Mutating a nanobody against the Holliday junction resolvase Hjc

The nanobody covered a mostly helical surface of archaeal Hjc, an enzyme that cuts four-way DNA junctions. Exposed aromatic and aliphatic side chains lay there among glutamates and lysines.

Target sequence: MATNRKIGNSFETEFCELLFQHGFWCHNMAQNAAGQPADVIAVKGKTAYLIDCKVCSNNRFPLSRVEENQHFAMETWKACGNGEGWFALKVEDEIIMIPHFSMVALSYEKSALNLTDIREYGTPLERWLKKC

Starting nanobody: QVQLQESGGGLVQAGGSLRVSCAASGRTFNIQFVAWFRQAPGKEREFLAAMADNGSTIYGDSVRGRFTISRDYAKNSVDLQLDGLRPEDTAVYYCAAEVIDRSGPDPVLQDYWGQGTQVTVSS

Folding the sequences together gives this model.
Amino acid sequence: MATNRKIGNSFETEFCELLFQHGFWCHNMAQNAAGQPADVIAVKGKTAYLIDCKVCSNNRFPLSRVEENQHFAMETWKACGNGEGWFALKVEDEIIMIPHFSMVALSYEKSALNLTDIREYGTPLERWLKKC
Amino acid sequence: QVQLQESGGGLVQAGGSLRVSCAASGRTFNIQFVAWFRQAPGKEREFLAAMADNGSTIYGDSVRGRFTISRDYAKNSVDLQLDGLRPEDTAVYYCAAEVIDRSGPDPVLQDYWGQGTQVTVSS
């Protein structure tokens, strides 16, 4: 039996709490078995969001951190009639939302996103929440 | 599978404009996005822009503000408008489609490529 003291607060848990405060229903899937397609399912109104949470070290996100099962899961999510899958990137003290499409397209040009890329191609969480 | 055909290349003077078009045929319902690239002799292939099936767009760093990707519903194509052309824009322009292929035991992501269209910008 794992204790709460050993688990601590993960970014996924904090992200879900932020979304809950903004009127979302959220489920944190991050502790489930291997092969999970993403960390969070979030719902507000009639819209569902599939979200994967990534902590960025050194203000950099290697695009190889989007794994093949995540690519397929987010494409399947979209093919079922939902919107894009999303990546929530924690970089410094902010959270920036990037759609899956951008990650795939940018991988043709870049091996990693630096902080300027993350801010240019992403949407800060506060602004992303207003569009929801 | 998916077949792609580019058109609209040609010779243009510096400062001019061209529109290149990418028409897709075959099993197109599995296309996730269409992207434009270019390649000049002796250089690496360069990403220009992409458009997803829902209309979302993204642009590469090198073409910021000069090229515009759009969908032409009359021609059923994904087009790239090339404005403010410079001699260094001379290249073969290729479109590609990213497709999920589910025909085998495991799904795979595949890129399908057109044959390219030559754009030549004279000084």

Every structure and binding outcome here was predicted by computation, and none came from an assay. Residues are numbered sequentially along each chain, not by an antibody scheme. Each mutant was made from the incumbent, the best design up to that point, and compared with it.

The first mutant was Phe33Met + Ile58Leu + Ile100Met. In the binder, Phe33 of CDR1 lay against target Phe101, Val104 and Tyr108, Ile58 of CDR2 against Phe101, Ser102, Leu106 and Tyr121, and Ile100 of CDR3 against Glu75. The modelled interaction got weaker, and no reliable pose emerged. All three replacements were hydrophobic, so shape may have mattered more than greasiness.

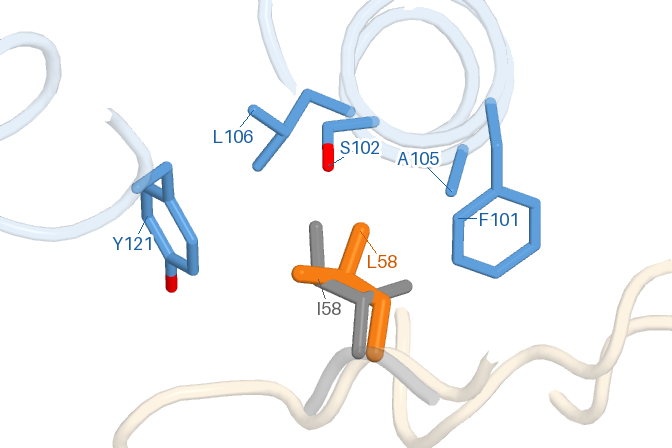
Ile58Leu beside target Phe101, Leu106 and Tyr121, with the old side chain gray, the new one orange and target residues blue. The close-ups each come from a single predicted structure, whose polar contacts are dashed; the discussion ignores those that don't recur across predictions.

Phe33Lys + Thr57Ser + Leu109Tyr changed the same ring, a CDR2 threonine that grazed target Phe101, and a CDR3 leucine resting on Phe72. Again the modelled interaction weakened. The binder could not be placed with confidence, though a charge in a hydrophobic patch was a plausible liability.

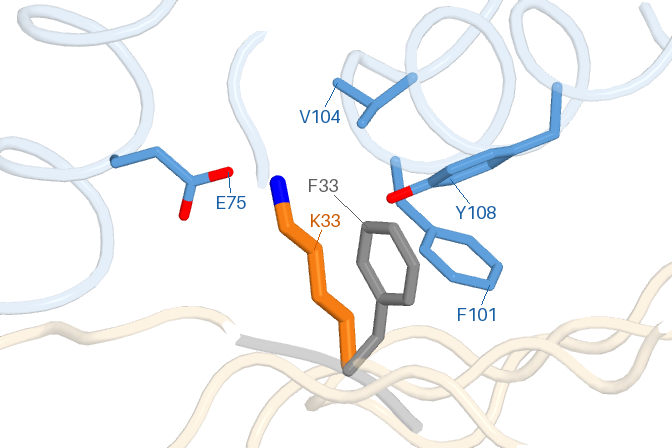
Phe33Lys, overlaid on the earlier pose, near target Phe101, Val104 and Tyr108.

In Ser56Ala + Pro107Val, the CDR2 serine had lain on target Phe101, while the CDR3 proline only brushed Phe72. The modelled interaction got stronger, and this mutant became the incumbent. Ala56 kept its contact and Val107 settled onto Phe72, although binder Gln32 eased away from Glu75. Better nonpolar contact with either ring could explain the gain.

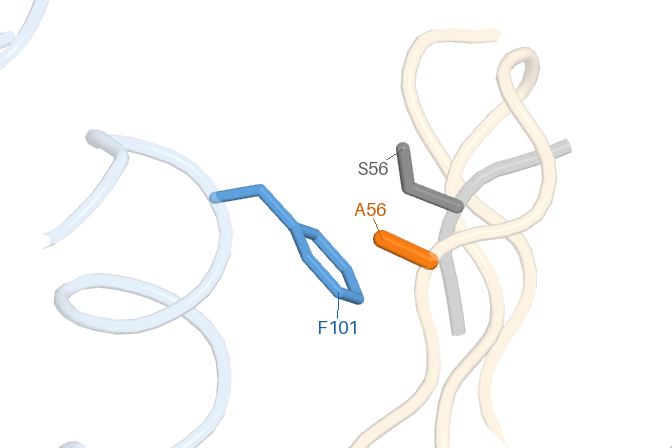
Ser56Ala next to target Phe101.

Ala52Lys + Ala56Ser + Val107Met altered two CDR2 alanines on target Phe101 and the valine on Phe72. The result was a much weaker modelled interaction, with no dependable pose. Undoing the two recent mutations may have contributed, but their effect could not be separated from the lysine's.

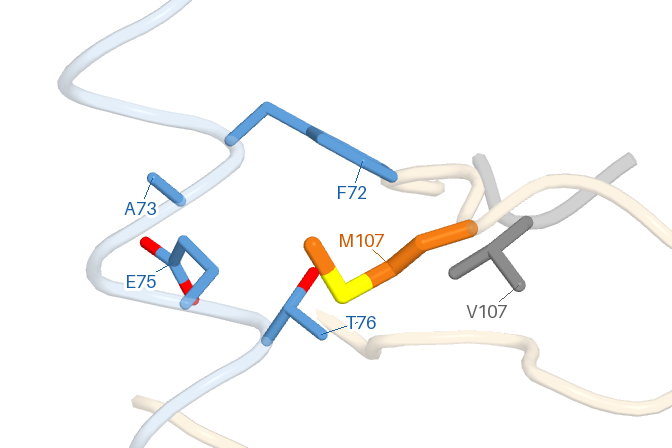
Val107Met, overlaid on the earlier pose, near target Phe72, Glu75 and Thr76.

Arg102Tyr replaced a CDR3 arginine that leaned on target Ala79. The modelled interaction was essentially unchanged, so the incumbent stayed. Tyrosine made the same contact, suggesting that the charge mattered little there.

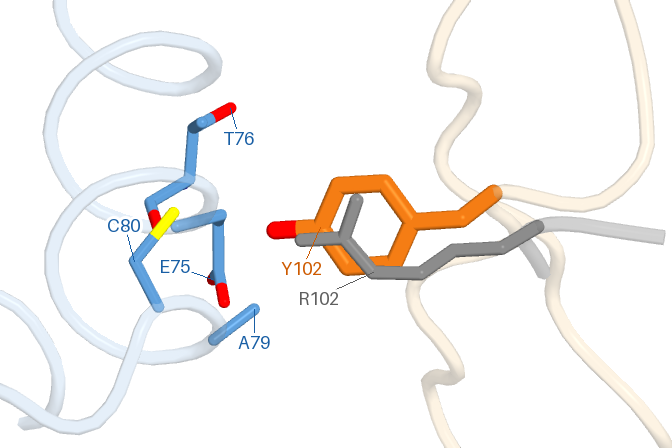
Arg102Tyr near target Thr76 and Ala79.

Ala52Val enlarged one of the alanines facing target Phe101. This alone made the modelled interaction far weaker and left the pose uncertain. Valine branches right beside the backbone, where there was probably little room.

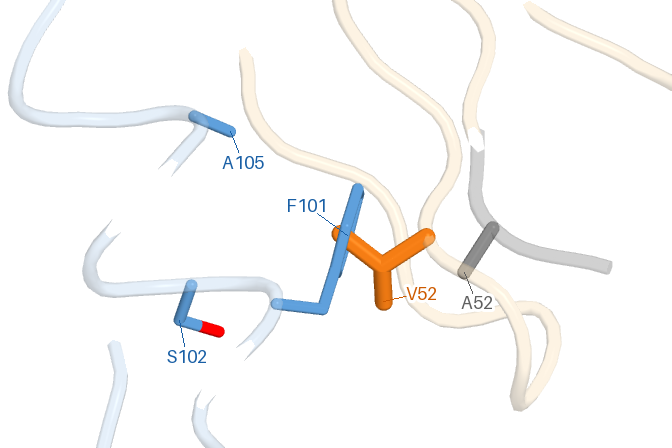
Ala52Val, overlaid on the earlier pose, near target Phe101, Ser102 and Ala105.

Gln32Met + Asp53Ser changed a CDR1 glutamine that skimmed target Glu75 and Lys78, and a CDR2 aspartate salt-bridged to Lys78. The modelled interaction weakened. Met32 packed against Glu75 and Ala79, but Ser53 hardly reached Lys78, and packing was lost between binder Asp61 and target Glu109 and between binder Ile100 and Glu75. Together these losses probably outweighed the new contacts.

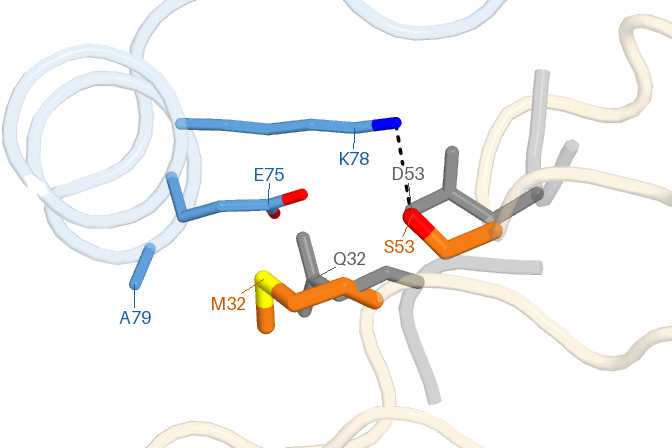
Gln32Met and Asp53Ser with target Glu75, Lys78 and Ala79.

Asp53Ser + Leu109Ile removed the same aspartate and reshaped a leucine that now lay on target Glu75. Here the modelled interaction became much weaker, and no trustworthy pose was found. Both mutants carrying Ser53 had fared poorly, which pointed to the aspartate without isolating it.

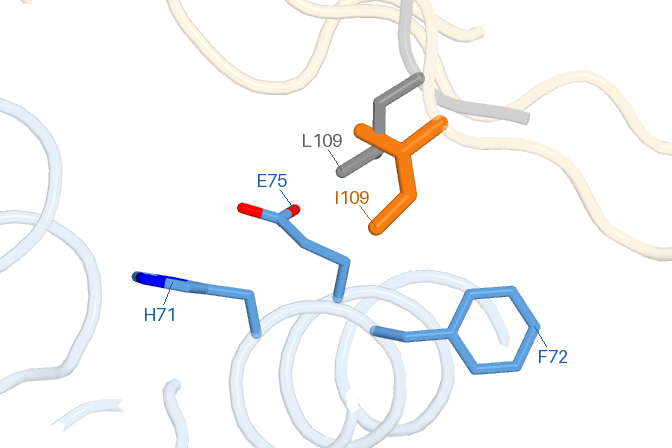
Leu109Ile near target His71, Phe72 and Glu75.

Phe33Leu + Ile100Lys exchanged the ring on target Phe101, Val104 and Tyr108, along with the isoleucine on Glu75. A sharp weakening of the modelled interaction followed, without a credible pose. Lysine might have paired with the glutamate, but any such benefit evidently did not rescue a mutant lacking the ring.

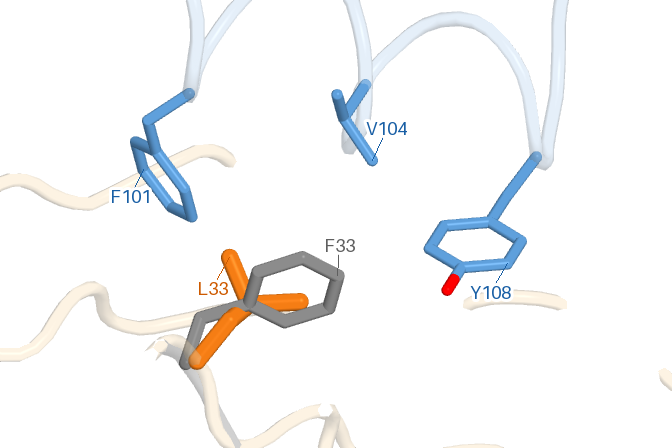
Phe33Leu, overlaid on the earlier pose, near target Phe101, Val104 and Tyr108.

Ala50Ser + Ala56Val + Ile58Phe altered three CDR2 residues touching target Phe101, with the isoleucine also spanning Ser102, Ala105, Leu106 and Tyr121. The modelled interaction was far weaker and the placement unreliable. All three side chains grew, so crowding around Phe101 was a reasonable guess.

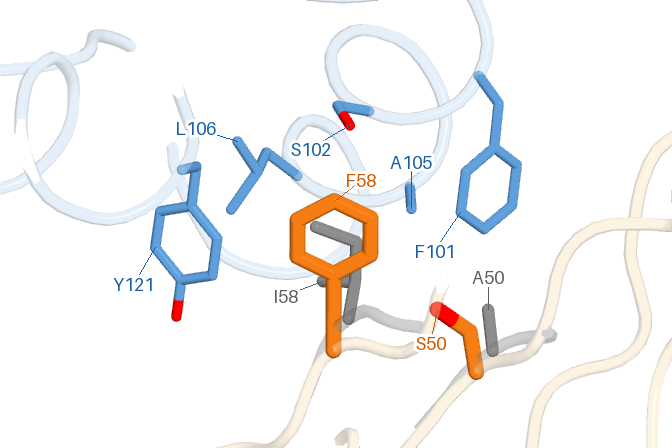
Ile58Phe and Ala50Ser near target Phe101, Ala105, Leu106 and Tyr121.

Thr28Gly + Gln32Met + Phe33Tyr lay wholly in CDR1. Thr28 had no steady contact, Gln32 skimmed target Glu75 and Lys78, and Phe33 occupied the hydrophobic patch. The modelled interaction became much stronger, giving a new incumbent. Tyr33 kept the ring's contacts and added a hydrogen bond to target Tyr108, Met32 packed on Glu75, Lys78 and Ala79, and Gly28 remained uninvolved. Binder Glu98 gained a hydrogen bond to His71, while Asp53 lost its salt bridge, which was therefore not indispensable. The hydroxyl and the methionine's packing both plausibly helped, though neither was tested alone.

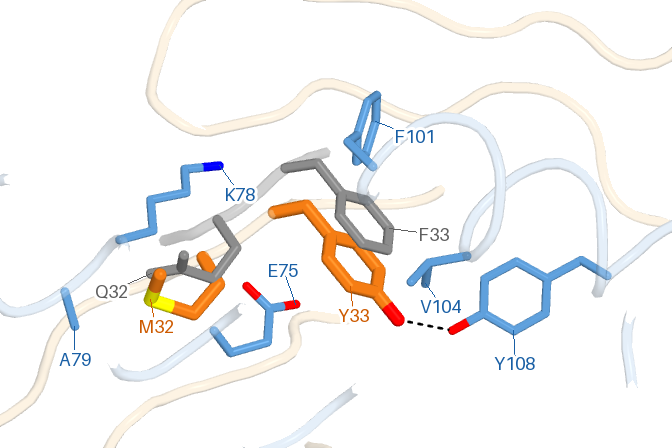
Phe33Tyr and Gln32Met with target Glu75, Lys78, Ala79, Phe101, Val104 and Tyr108.

Met32Val + Ala50Trp + Val107Ser changed that methionine, an alanine on target Phe101, and a valine now only grazing Phe72 and Thr76. This greatly weakened the modelled interaction, and the pose was unresolved. Tryptophan may not have fitted in an alanine's space, and valine had less reach than methionine.

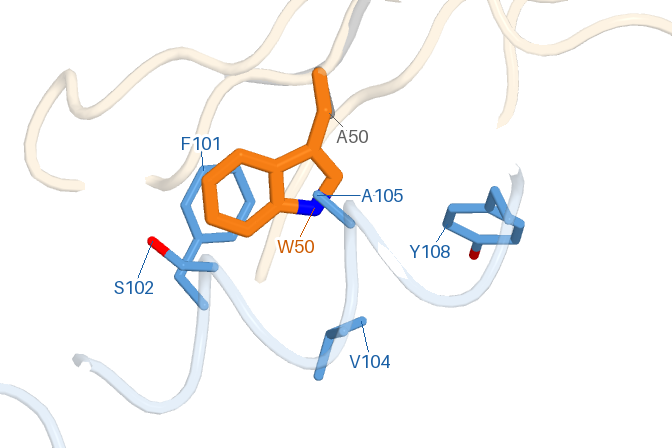
Ala50Trp, overlaid on the earlier pose, near target Phe101, Val104, Ala105 and Tyr108.

Ala50Gly + Tyr59Phe + Ile100Leu involved the same alanine, a CDR2 tyrosine in slight contact with target Tyr121, and the isoleucine on Glu75 and Thr76. The modelled interaction again came out far weaker. With no convincing pose, contacts could not explain why such modest changes cost so much.

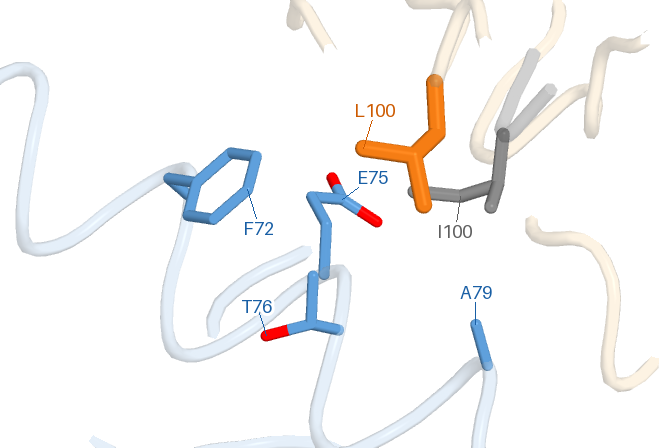
Ile100Leu near target Phe72, Glu75, Thr76 and Ala79.

Ala52Arg put a long, charged side chain where a methyl group had touched target Phe101. The modelled interaction strengthened, and the mutant took over as incumbent. Arg52 packed on Phe101 and Lys78 and formed salt bridges with Glu75 and Glu84, despite the like charge of Lys78 nearby. Binder Asp53 also regained its bridge to Lys78. Unlike valine, arginine is slender near the backbone, which probably let it pass the ring and reach the acids. Lysine is slender too, but it had come with two other mutations on an earlier incumbent.

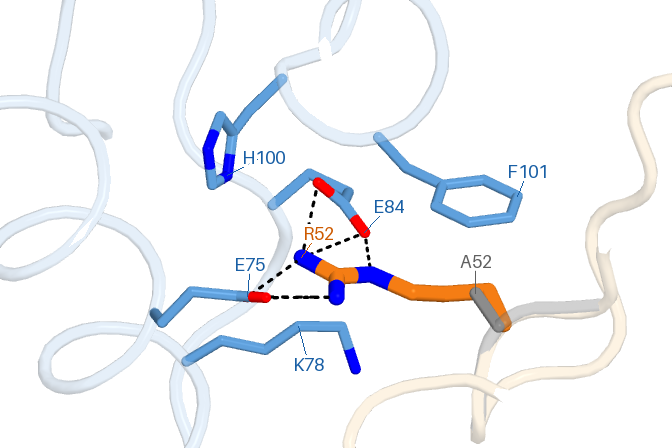
Ala52Arg among target Glu75, Lys78, Glu84 and Phe101.

Asp53Glu lengthened the partner of target Lys78 by one methylene. The modelled interaction got far weaker. Glu53 made no lasting contact, and binder Ile100 came off Thr76. Since the earlier incumbent had done well without this bridge, the longer acid probably disturbed its surroundings too, perhaps including Arg52.

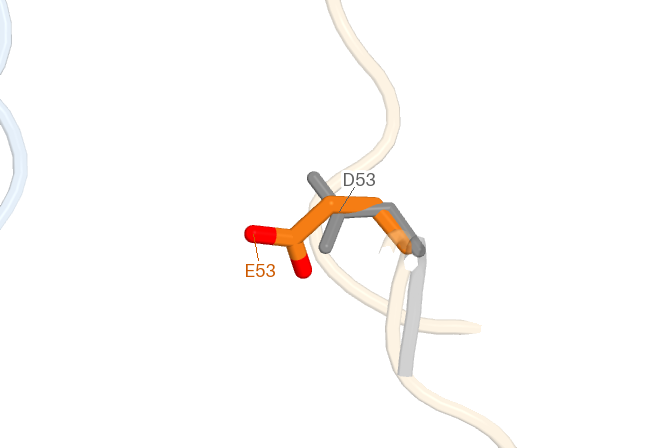
Asp53Glu, with the old binder overlaid on the new pose and no target residue near enough to draw.

The best design was thus the Ala52Arg mutant, carrying Thr28Gly + Gln32Met + Phe33Tyr + Ala52Arg + Ser56Ala + Pro107Val. Its interface was confidently predicted, and its modelled interaction was far stronger than the starting nanobody's.

Final sequence: QVQLQESGGGLVQAGGSLRVSCAASGRGFNIMYVAWFRQAPGKEREFLAAMRDNGATIYGDSVRGRFTISRDYAKNSVDLQLDGLRPEDTAVYYCAAEVIDRSGPDVVLQDYWGQGTQVTVSS

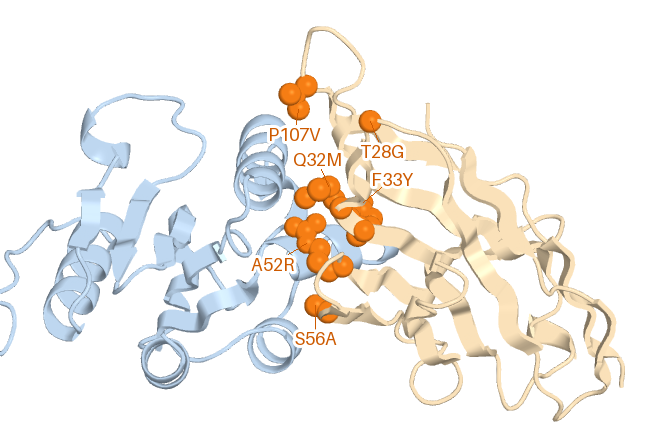
The final complex, with the target pale blue, the binder pale orange and side chains that differ from the start as orange spheres.

The predictions favored a close fit over target Phe101, Val104 and Tyr108. On the binder, that meant an aromatic ring at 33, with tyrosine in the best design, alanines at 50 and 56, and isoleucine at 58. Framework Phe37 and Phe47 also lay on Tyr108, while Asp61 and Arg64 paired with target Lys110 and Glu120, although these four were never varied.

Around target Glu75, Lys78 and Glu84, the predictions favored arginine at binder position 52 and the short acid, aspartate, at 53. Met32, Ile100 and Leu109 supplied packing along the helix from Phe72 to Ala79, and binder position 102 accepted either arginine or tyrosine. The clearest things to avoid were valine at 52 and glutamate at 53. Losing the ring at 33 or replacing Ala50, Ile58, Ile100 or Leu109 was also disfavored, though only ever in combination with other mutations.